An arginine, projecting from a helix amid largely nonpolar side chains, marked the binding site on the target, glutamate-ammonia-ligase adenylyltransferase from Enterobacteriaceae. The site extended across several helices to an exposed strand. The starting design, a 77-residue minibinder, laid two helices against the helical part and paired its second strand with the target's strand.

Target sequence: MLAFSDFVQESISANPDWLAELENAPPQADEWRHYAGWLQTALEDVADEATLMRVLRQFRRRVMVRIAWAQALELVSEESTLQQLSELAQTLIVAARDWLYAACCKEWGTPCSEEGVPQPLLILGMGKLGGCELKLLLRH

Starting design: GLSDSLYDNDIENIIEFLKEGKPADVLGVKFPIITLPEGVDDEDVEVLDIDISKSSAVVIYRDRRTNKTYRFSKTYN

Computed backbone of the complex, before any changes:
């Protein structure tokens, strides 16, 4: 515990169950495949943007603790750490995009994105070692 | 590294990115929004080069279907 950063120690102090989770189900290099599903569960019934941001911040912190824990204990390679950070960034952006789009449609009716939305859009994710395959296409 | 990202204010940056279209740097990943030319599908896009700063983005890409190369360039306020 004391060998970990202040970030990990503070996070576990505020969320004691996270320590048990780390010990009972240690981080795996490929767990990023589950980020979207985990976040979708956390976002159920989120009704406003302030709550969205709070849930996204908590999810980011929870996963960052897992990433930092795995790195400190050398459970995953540096390449896996970089992939997990990239996948976390993509997951957060996609979830925020999907929530904001759905909120817009609920308020204004479907389809909502066509008014004032220009030509098709592409969101590119590029890391230090290369790009990600995150794409956002808005149709008119 | 990892320690550089631990306390970043990424969620606010993500919301601003999605609402305002400015580039974002989230966990070491840079995200530009690119408007594709009519007739170019995102599934056919191959990125050849990308250079993103706080004030600008330049992306060179190719449409795999036509083999045409494009340059996206934008300066932000």
């Amino acid at each position: 515990m004391l060998a970990f950063s202040d970030f990990v120690q503070e996070s576990i102090s505020a969320n004691p169950d996270w320590l048990a989770e780390l010990e009972n189900a240690p981080p795996q290099a490929d767990e990023w495949r589950h980020y979207a599903g985990w976040l979708q569960t956390a976002l159920e019934d989120v009704a406003d943007e302030a709550t969205l941001m709070r849930v996204l911040r908590q999810f980011r912190r929870r996963v960052m603790v897992r990433i930092a824990w795995a790195q400190a204990l050398e459970l995953v390679s540096e390449e896996s750490t970089l992939q997990q950070l990239s996948e976390l960034a993509q997951t957060l952006i996609v979830a925020a995009r999907d929530w904001l789009y759905a909120a817009c449609c609920k308020e204004w009716g479907t389809p909502c994105s066509e008014e004032g939305v220009p030509q098709p859009l592409l969101i590119l994710g590029m890391g230090k070692l290369g790009g990600c395959e995150l794409k956002l296409l808005l149709r008119h | 590294g990892l320690s550089d990202s631990l306390y970043d204010n990424d969620i606010e940056n993500i919301i601003e990115f999605l609402k305002e279209g400015k580039p974002a740097d989230v966990l070491g990943v840079k995200f530009p929004i690119i408007t594709l030319p009519e007739g170019v599908d995102d599934e056919d896009v191959e990125v050849l080069d990308i250079d993103i700063s706080k004030s600008s983005a330049v992306v060179i890409y190719r449409d795999r279907r036509t083999n045409k190369t494009y340059r996206f360039s934008k300066t932000y306020n």

All structures and binding effects were computed, and none was measured. Each trial introduced mutations into the best binder so far, termed the reference, which was initially the starting design.

In the first trial, Leu18Ser/Leu27Glu seemed to hurt predicted binding severely. Leu18, in the binder's second helix, had rested against the target's Ala96, Arg97 and Leu100, while the loop residue Leu27 lay among the target's Met64, Leu85, Leu88 and Ala89. The variant could not be placed reliably. Polar groups probably suited these largely hydrophobic patches poorly, although the two effects could not be separated.

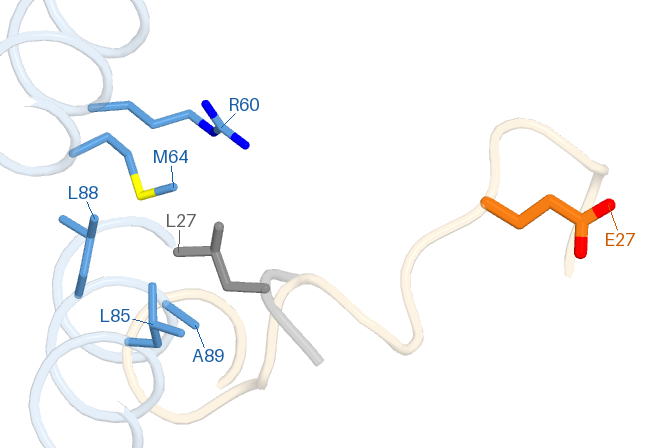
Leu27Glu laid onto the reference pose near target Met64, Leu85, Leu88 and Ala89, with the old side chain gray, the new one orange and target residues blue. Dashes in these pictures mark polar contacts in a single prediction; a bond that most other predictions lack is treated as absent in the text.

Modelled binding with Gly1Trp/Phe31Tyr worsened. The terminal tryptophan reached the target's Gln71, where glycine had made no steady contact, and Tyr31, in the binder's second strand, kept phenylalanine's contacts with the target's Ala89, Ile93, Ile123, Gly125 and Leu134. Burying a hydroxyl there may have been costly, but the contacts, which also grew elsewhere, did not explain the decline.

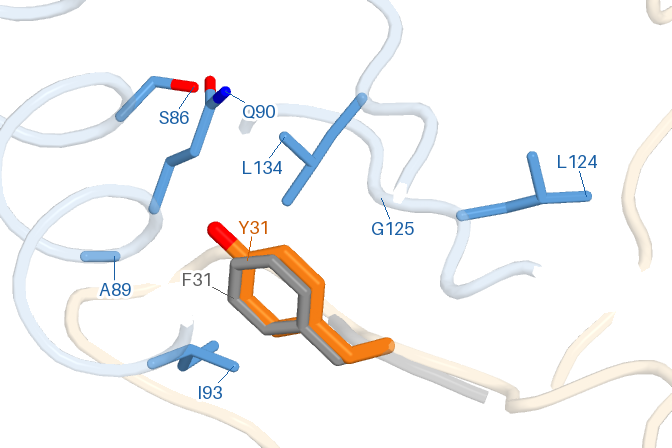
Phe31Tyr beside target Ala89, Ile93, Gly125 and Leu134.

It appeared that Leu27Gly lowered predicted affinity. No dependable pose emerged once the side chain lying against the target's Met64, Leu85, Leu88 and Ala89 was removed. This single mutation suggested that the patch needed nonpolar bulk, which neither glycine nor the earlier glutamate supplied.

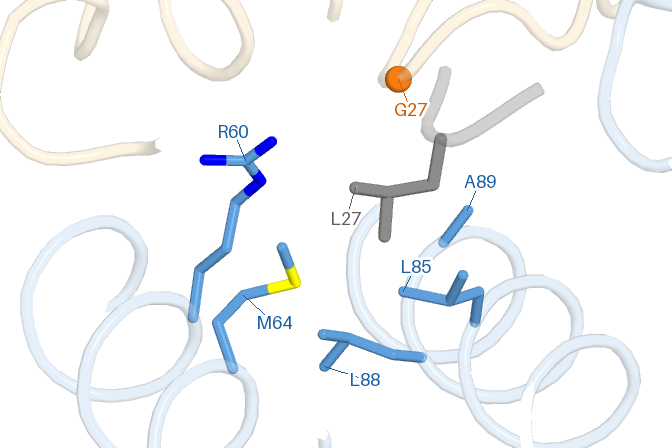
Leu27Gly with target Met64, Leu85, Leu88 and Ala89.

Computed binding for Ser5Leu/Val59Leu was likely better than that of the reference. In the binder's first helix, Leu5 retained serine's backbone hydrogen bond to the target's Arg60 and added packing against the target's Leu85. In the fourth strand, residue 59 gave up its contact with the target's Leu124 and only grazed Leu122. The added hydrophobic contact seemed the likelier source of the gain, and both mutations were carried forward.

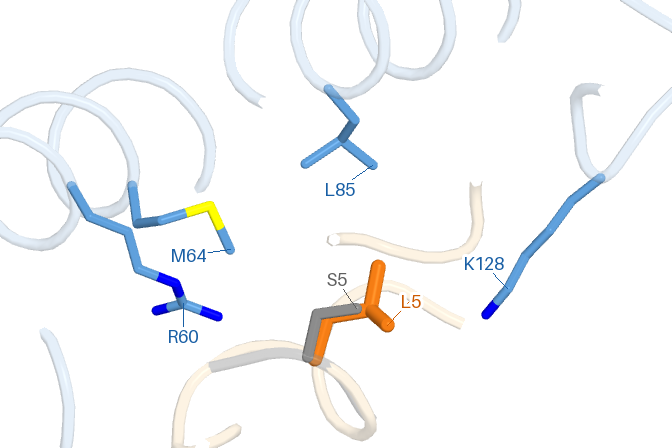
Ser5Leu near target Arg60, Met64 and Leu85.

For binding to the target, Pro23Val was predicted to be highly detrimental. This loop proline had no persistent target contact, so lost packing could not account for the variant's uncertain placement. Its rigid ring may have shaped the loop between the binder's second helix and first strand.

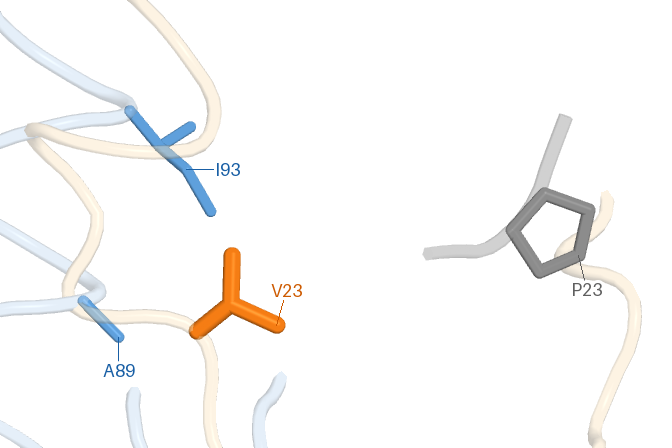
Pro23Val superimposed on the reference pose near target Ala89 and Ile93.

Phe17Val seemed, in the prediction, to do great harm to binding. From the binder's second helix, the aromatic ring had spanned the target's helical Ile93 and strand residue Ile123. No reliable complex was obtained with valine, which was presumably too short to bridge them and less suited to a helix.

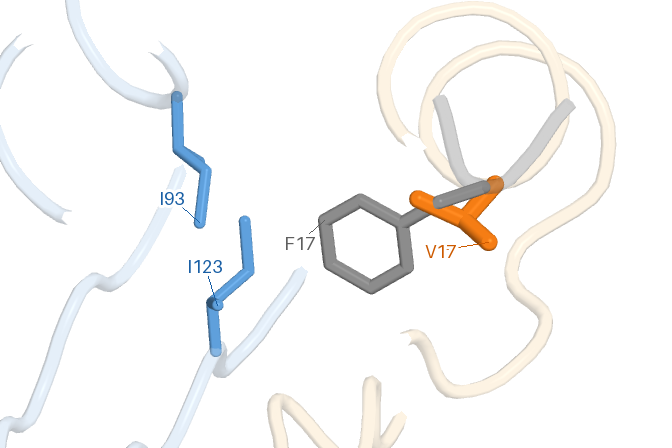
Phe17Val with target Ile93 and Ile123.

Predicted binding with Glu12Gly/Ile15Ala deteriorated sharply. Both second-helix residues had lain against the target's Met53, and Glu12 had also formed a salt bridge with the target's Arg57. The variant had no well-defined pose. Reduced packing, loss of the charge pair and a helix loosened by glycine could each have contributed.

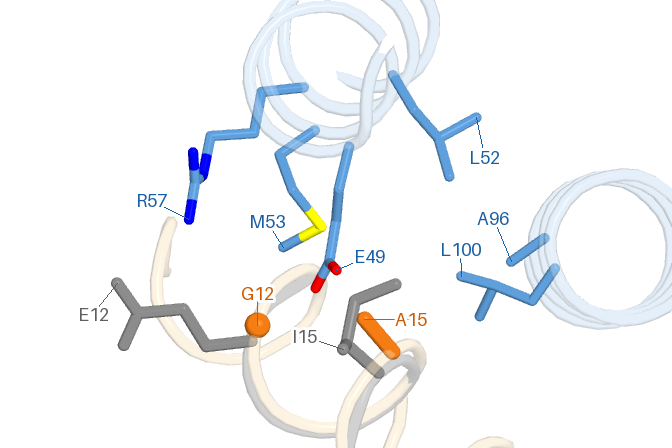
Glu12Gly/Ile15Ala near target Met53 and Arg57.

Thr35Ser appeared to leave modelled affinity about where it was, and was not retained. Thr35, at the end of the binder's second strand, had no steady contact in this reference, and serine merely brushed the target's Pro120. The threonine methyl group evidently contributed little.

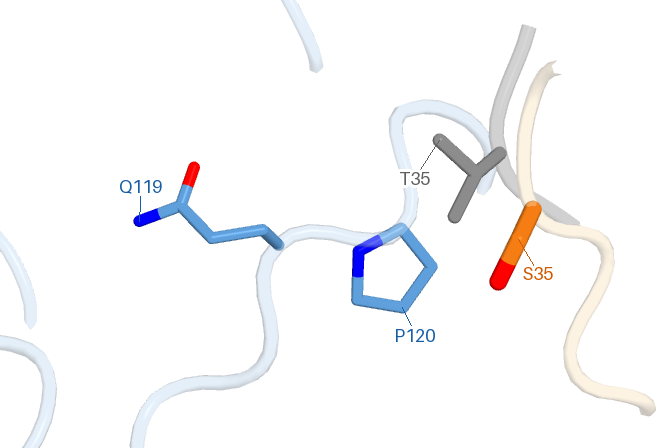
Thr35Ser beside target Gln119 and Pro120.

Expected binding for Leu6Lys/Val40Ala fell far below that of the reference. Leu6, in the binder's first helix, had packed against the target's Phe7 and hydrogen-bonded through its backbone to the target's Arg60. Lysine scarcely reached Phe7, while Ala40, at a loop position previously without steady contact, grazed the target's Pro120. The pose shifted, and the binder's Tyr7 lost its bond to the target backbone. A positive charge near Phe7 and Arg60 was a plausible cause, though it was not tested alone.

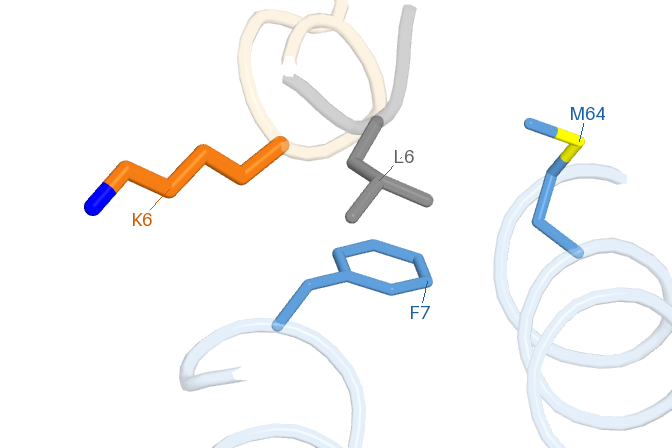
Leu6Lys with target Phe7 and Met64.

Lys19Arg/Leu36Ile was computed to be roughly neutral for binding, and the reference stood. Arginine preserved the salt bridge from the binder's second helix to the target's Glu49, while loop residue 36 moved from the target's Leu122 to Ile123. Although the pose shifted and the binder's Leu27 left the target's Leu85, conserving charge and hydrophobicity apparently sufficed.

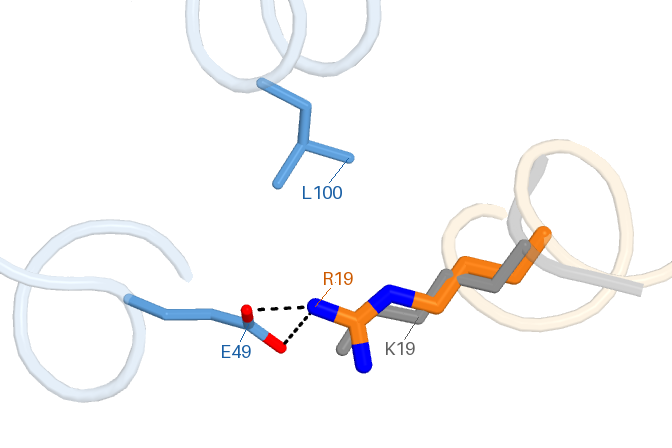
Lys19Arg near target Glu49 and Leu100.

Tyr7Phe seemed to weaken predicted binding greatly. Between the binder's helices, Tyr7 had packed against the target's Phe7 and hydrogen-bonded both to that residue's backbone and to the target's Glu10. Phenylalanine held no steady contact, and the binder's Leu2, Leu6 and Leu27 also lost interactions. Since only a hydroxyl had been removed, that group probably anchored the ring and its surroundings.

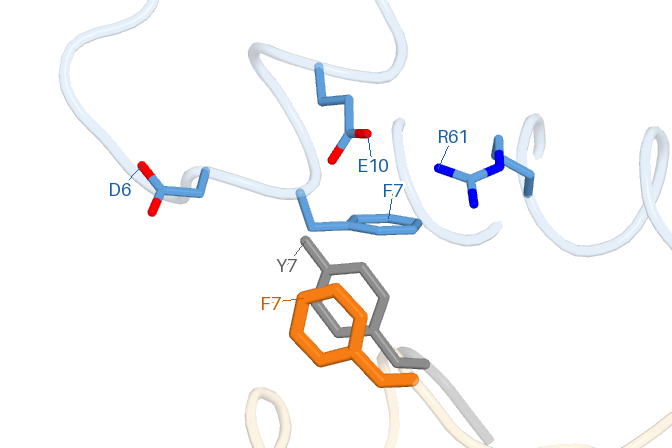
The binder's Tyr7Phe beside target Phe7 and Glu10.

Modelled binding with Asp8Ala/Leu36His worsened markedly. Of these loop residues, Asp8 had been in marginal contact with the target's Arg60 and Leu36 had packed against the target's Leu122. The variant's position was unresolved. Either the loss of negative charge near the arginine or a polar ring beside the leucine might have been responsible.

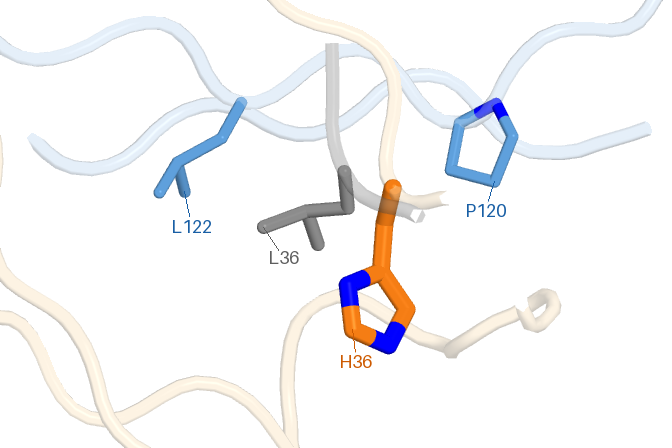
Leu36His overlaid on the reference pose near target Pro120 and Leu122.

It appeared that Gly28Thr left predicted affinity much lower. Gly28, in the turn before the binder's second strand, had only skimmed the target's Met126, and the variant gave no trustworthy pose. The turn may have required a backbone conformation that glycine adopts readily and a β-branched residue does not.

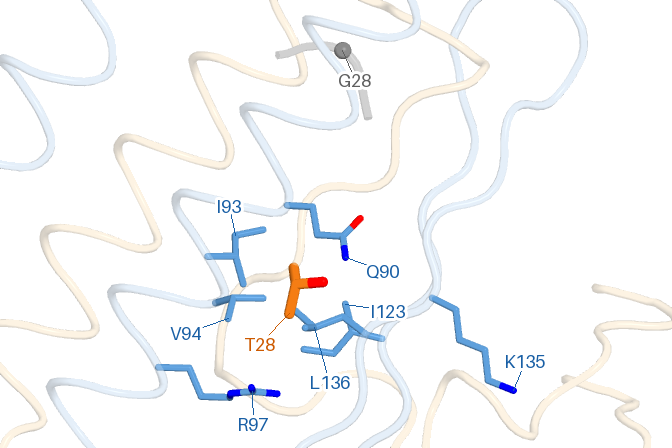
Gly28Thr laid onto the reference pose, with target Gln90, Ile93, Arg97 and Ile123.

Computed binding for Leu5Tyr/Lys19Phe was likely far poorer than that of the reference. Leu5 had contacted the target's Arg60 and Leu85, and Lys19 had paired with the target's Glu49. No secure placement was found. Phenylalanine could not form the salt bridge, and tyrosine may have been too bulky for the space that had accepted serine and leucine.

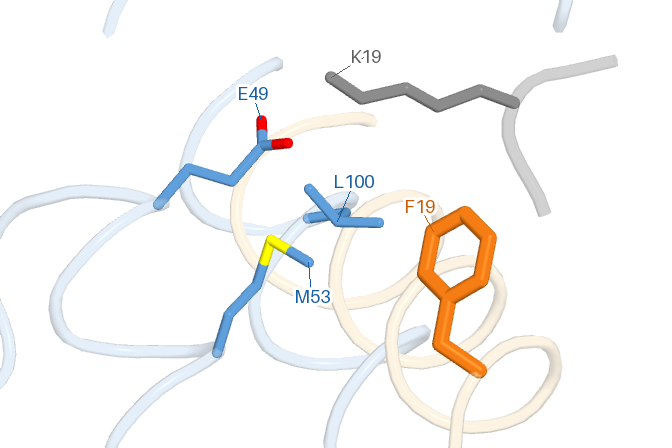
Lys19Phe superimposed on the reference pose near target Glu49, Met53 and Leu100.

For binding to the target, Pro32Val/Leu36Met was predicted to be strongly beneficial. In the reference, Pro32 had only packed against the target's Leu124, whereas Val32 formed a backbone hydrogen bond with it. Met36 kept leucine's contact with the target's Leu122 and added packing and a backbone bond to the target's Pro120. Valine favors strands and has the amide hydrogen that proline lacks, and flexible methionine may have fitted the strand's end better. Similar backbone bonds had been present in the starting design, however, so they were probably not the whole explanation. Both mutations entered the reference, their individual effects unknown.

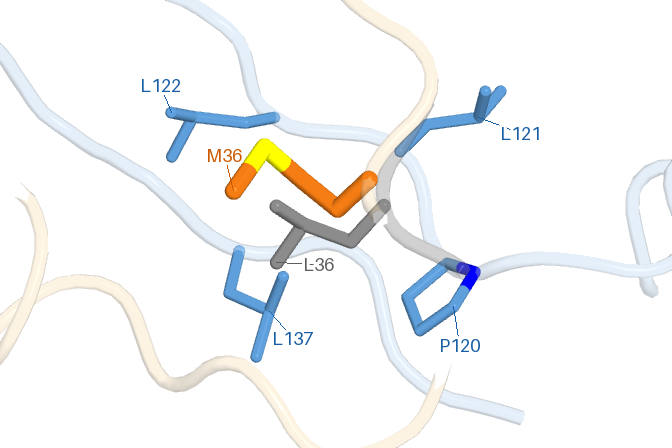
Leu36Met with target Pro120, Leu121 and Leu122.

Leu2Val/Tyr7Glu seemed to hurt modelled binding. In the binder's first helix, the shorter Val2 kept the target's Ala68 and Gln71 but lost Ile67 and Leu85. Glu7 gave up tyrosine's interactions with the target's Phe7 and Glu10, and its backbone bonded to the target's Arg60 in place of that of the binder's Leu6. Both losses could plausibly have contributed.

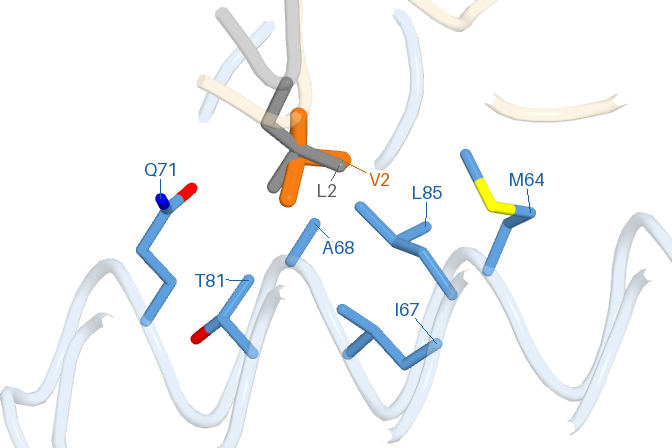
Leu2Val near target Ile67, Ala68, Gln71 and Leu85.

Predicted binding with Leu59Val improved, and this return to the original residue was kept. Both side chains packed against the target's Leu124, but with valine the binder's Val47 did so too. The smaller, strand-favoring residue may have let the sheet settle more closely. The result also suggested that the earlier gain from Ser5Leu/Val59Leu had come from Leu5, although the background now differed.

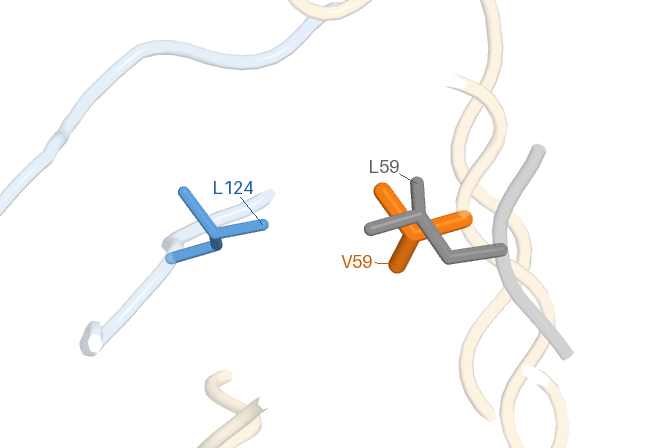
Leu59Val beside target Leu124.

Ile11Met/Thr35Phe appeared to reduce computed affinity substantially. Ile11, in the binder's second helix, had contacted the target's Met53, Leu56, Arg57, Arg60 and Leu92, of which methionine retained only Leu56 and Arg57. Phe35 kept the target's Leu121 but lost Gln119, which threonine had reached in this reference, and the binder's Ile33 left the target's Leu138. Branched isoleucine probably filled its pocket better, though the bulky ring may also have disturbed the strand.

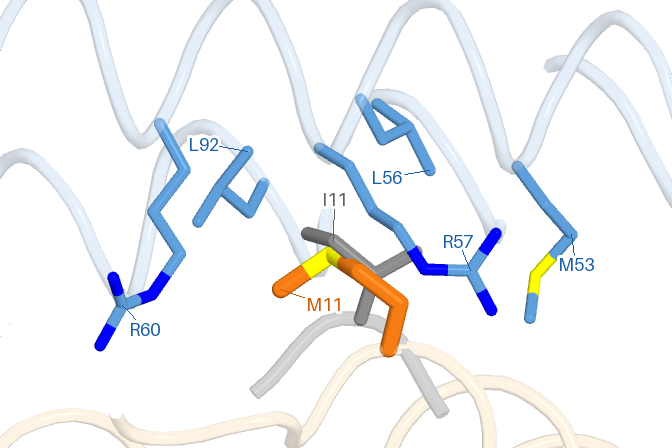
Ile11Met among target Met53, Leu56, Arg57, Arg60 and Leu92.

The best design overall carried Ser5Leu/Pro32Val/Leu36Met. Its interface was modelled with confidence, and its predicted binding was far better than that of the starting design.

Final design: GLSDLLYDNDIENIIEFLKEGKPADVLGVKFVIITMPEGVDDEDVEVLDIDISKSSAVVIYRDRRTNKTYRFSKTYN

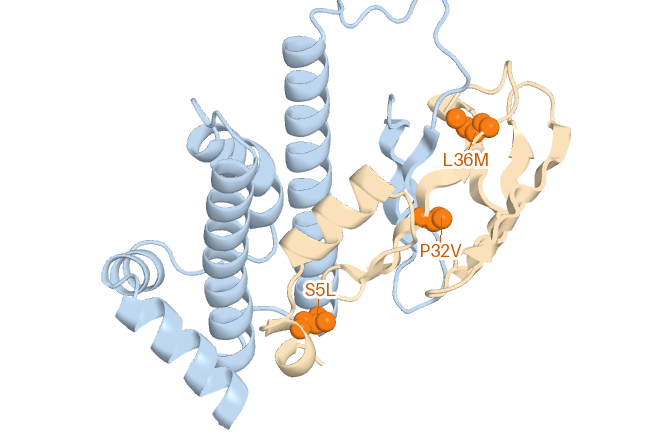
The final complex, with the target pale blue, the binder pale orange and the side chains that differ from the start shown as orange spheres.

Taken together, the predictions favored well-fitted hydrophobic side chains across the target's helices. Single mutations supported the binder's Leu27 against the target's Met64, Leu85 and Leu88, and the binder's Phe17 near the target's Ile123. Paired mutations pointed less directly to leucines at binder positions 2, 5, 6 and 18, isoleucines at 11 and 15, and phenylalanine at 31. Among polar groups, the clearest preference was for the binder's Tyr7 hydroxyl, directed at the target's Phe7 backbone and Glu10. The best design also matched the target's Arg60 and Arg57 with its own Asp10 and Glu12, and the target's Glu49 with a positive residue at 19, where lysine or arginine appeared to serve.

Along the target's strand, the predictions favored backbone pairing supported by nonpolar residues, with the binder's Val32 and Met36 together and valine rather than leucine at 59. They disfavored shrinking the hydrophobic anchors, placing charged or polar groups on nonpolar patches, and replacing the binder's Pro23 or Gly28 with β-branched residues, even though those loop positions made little contact with the target.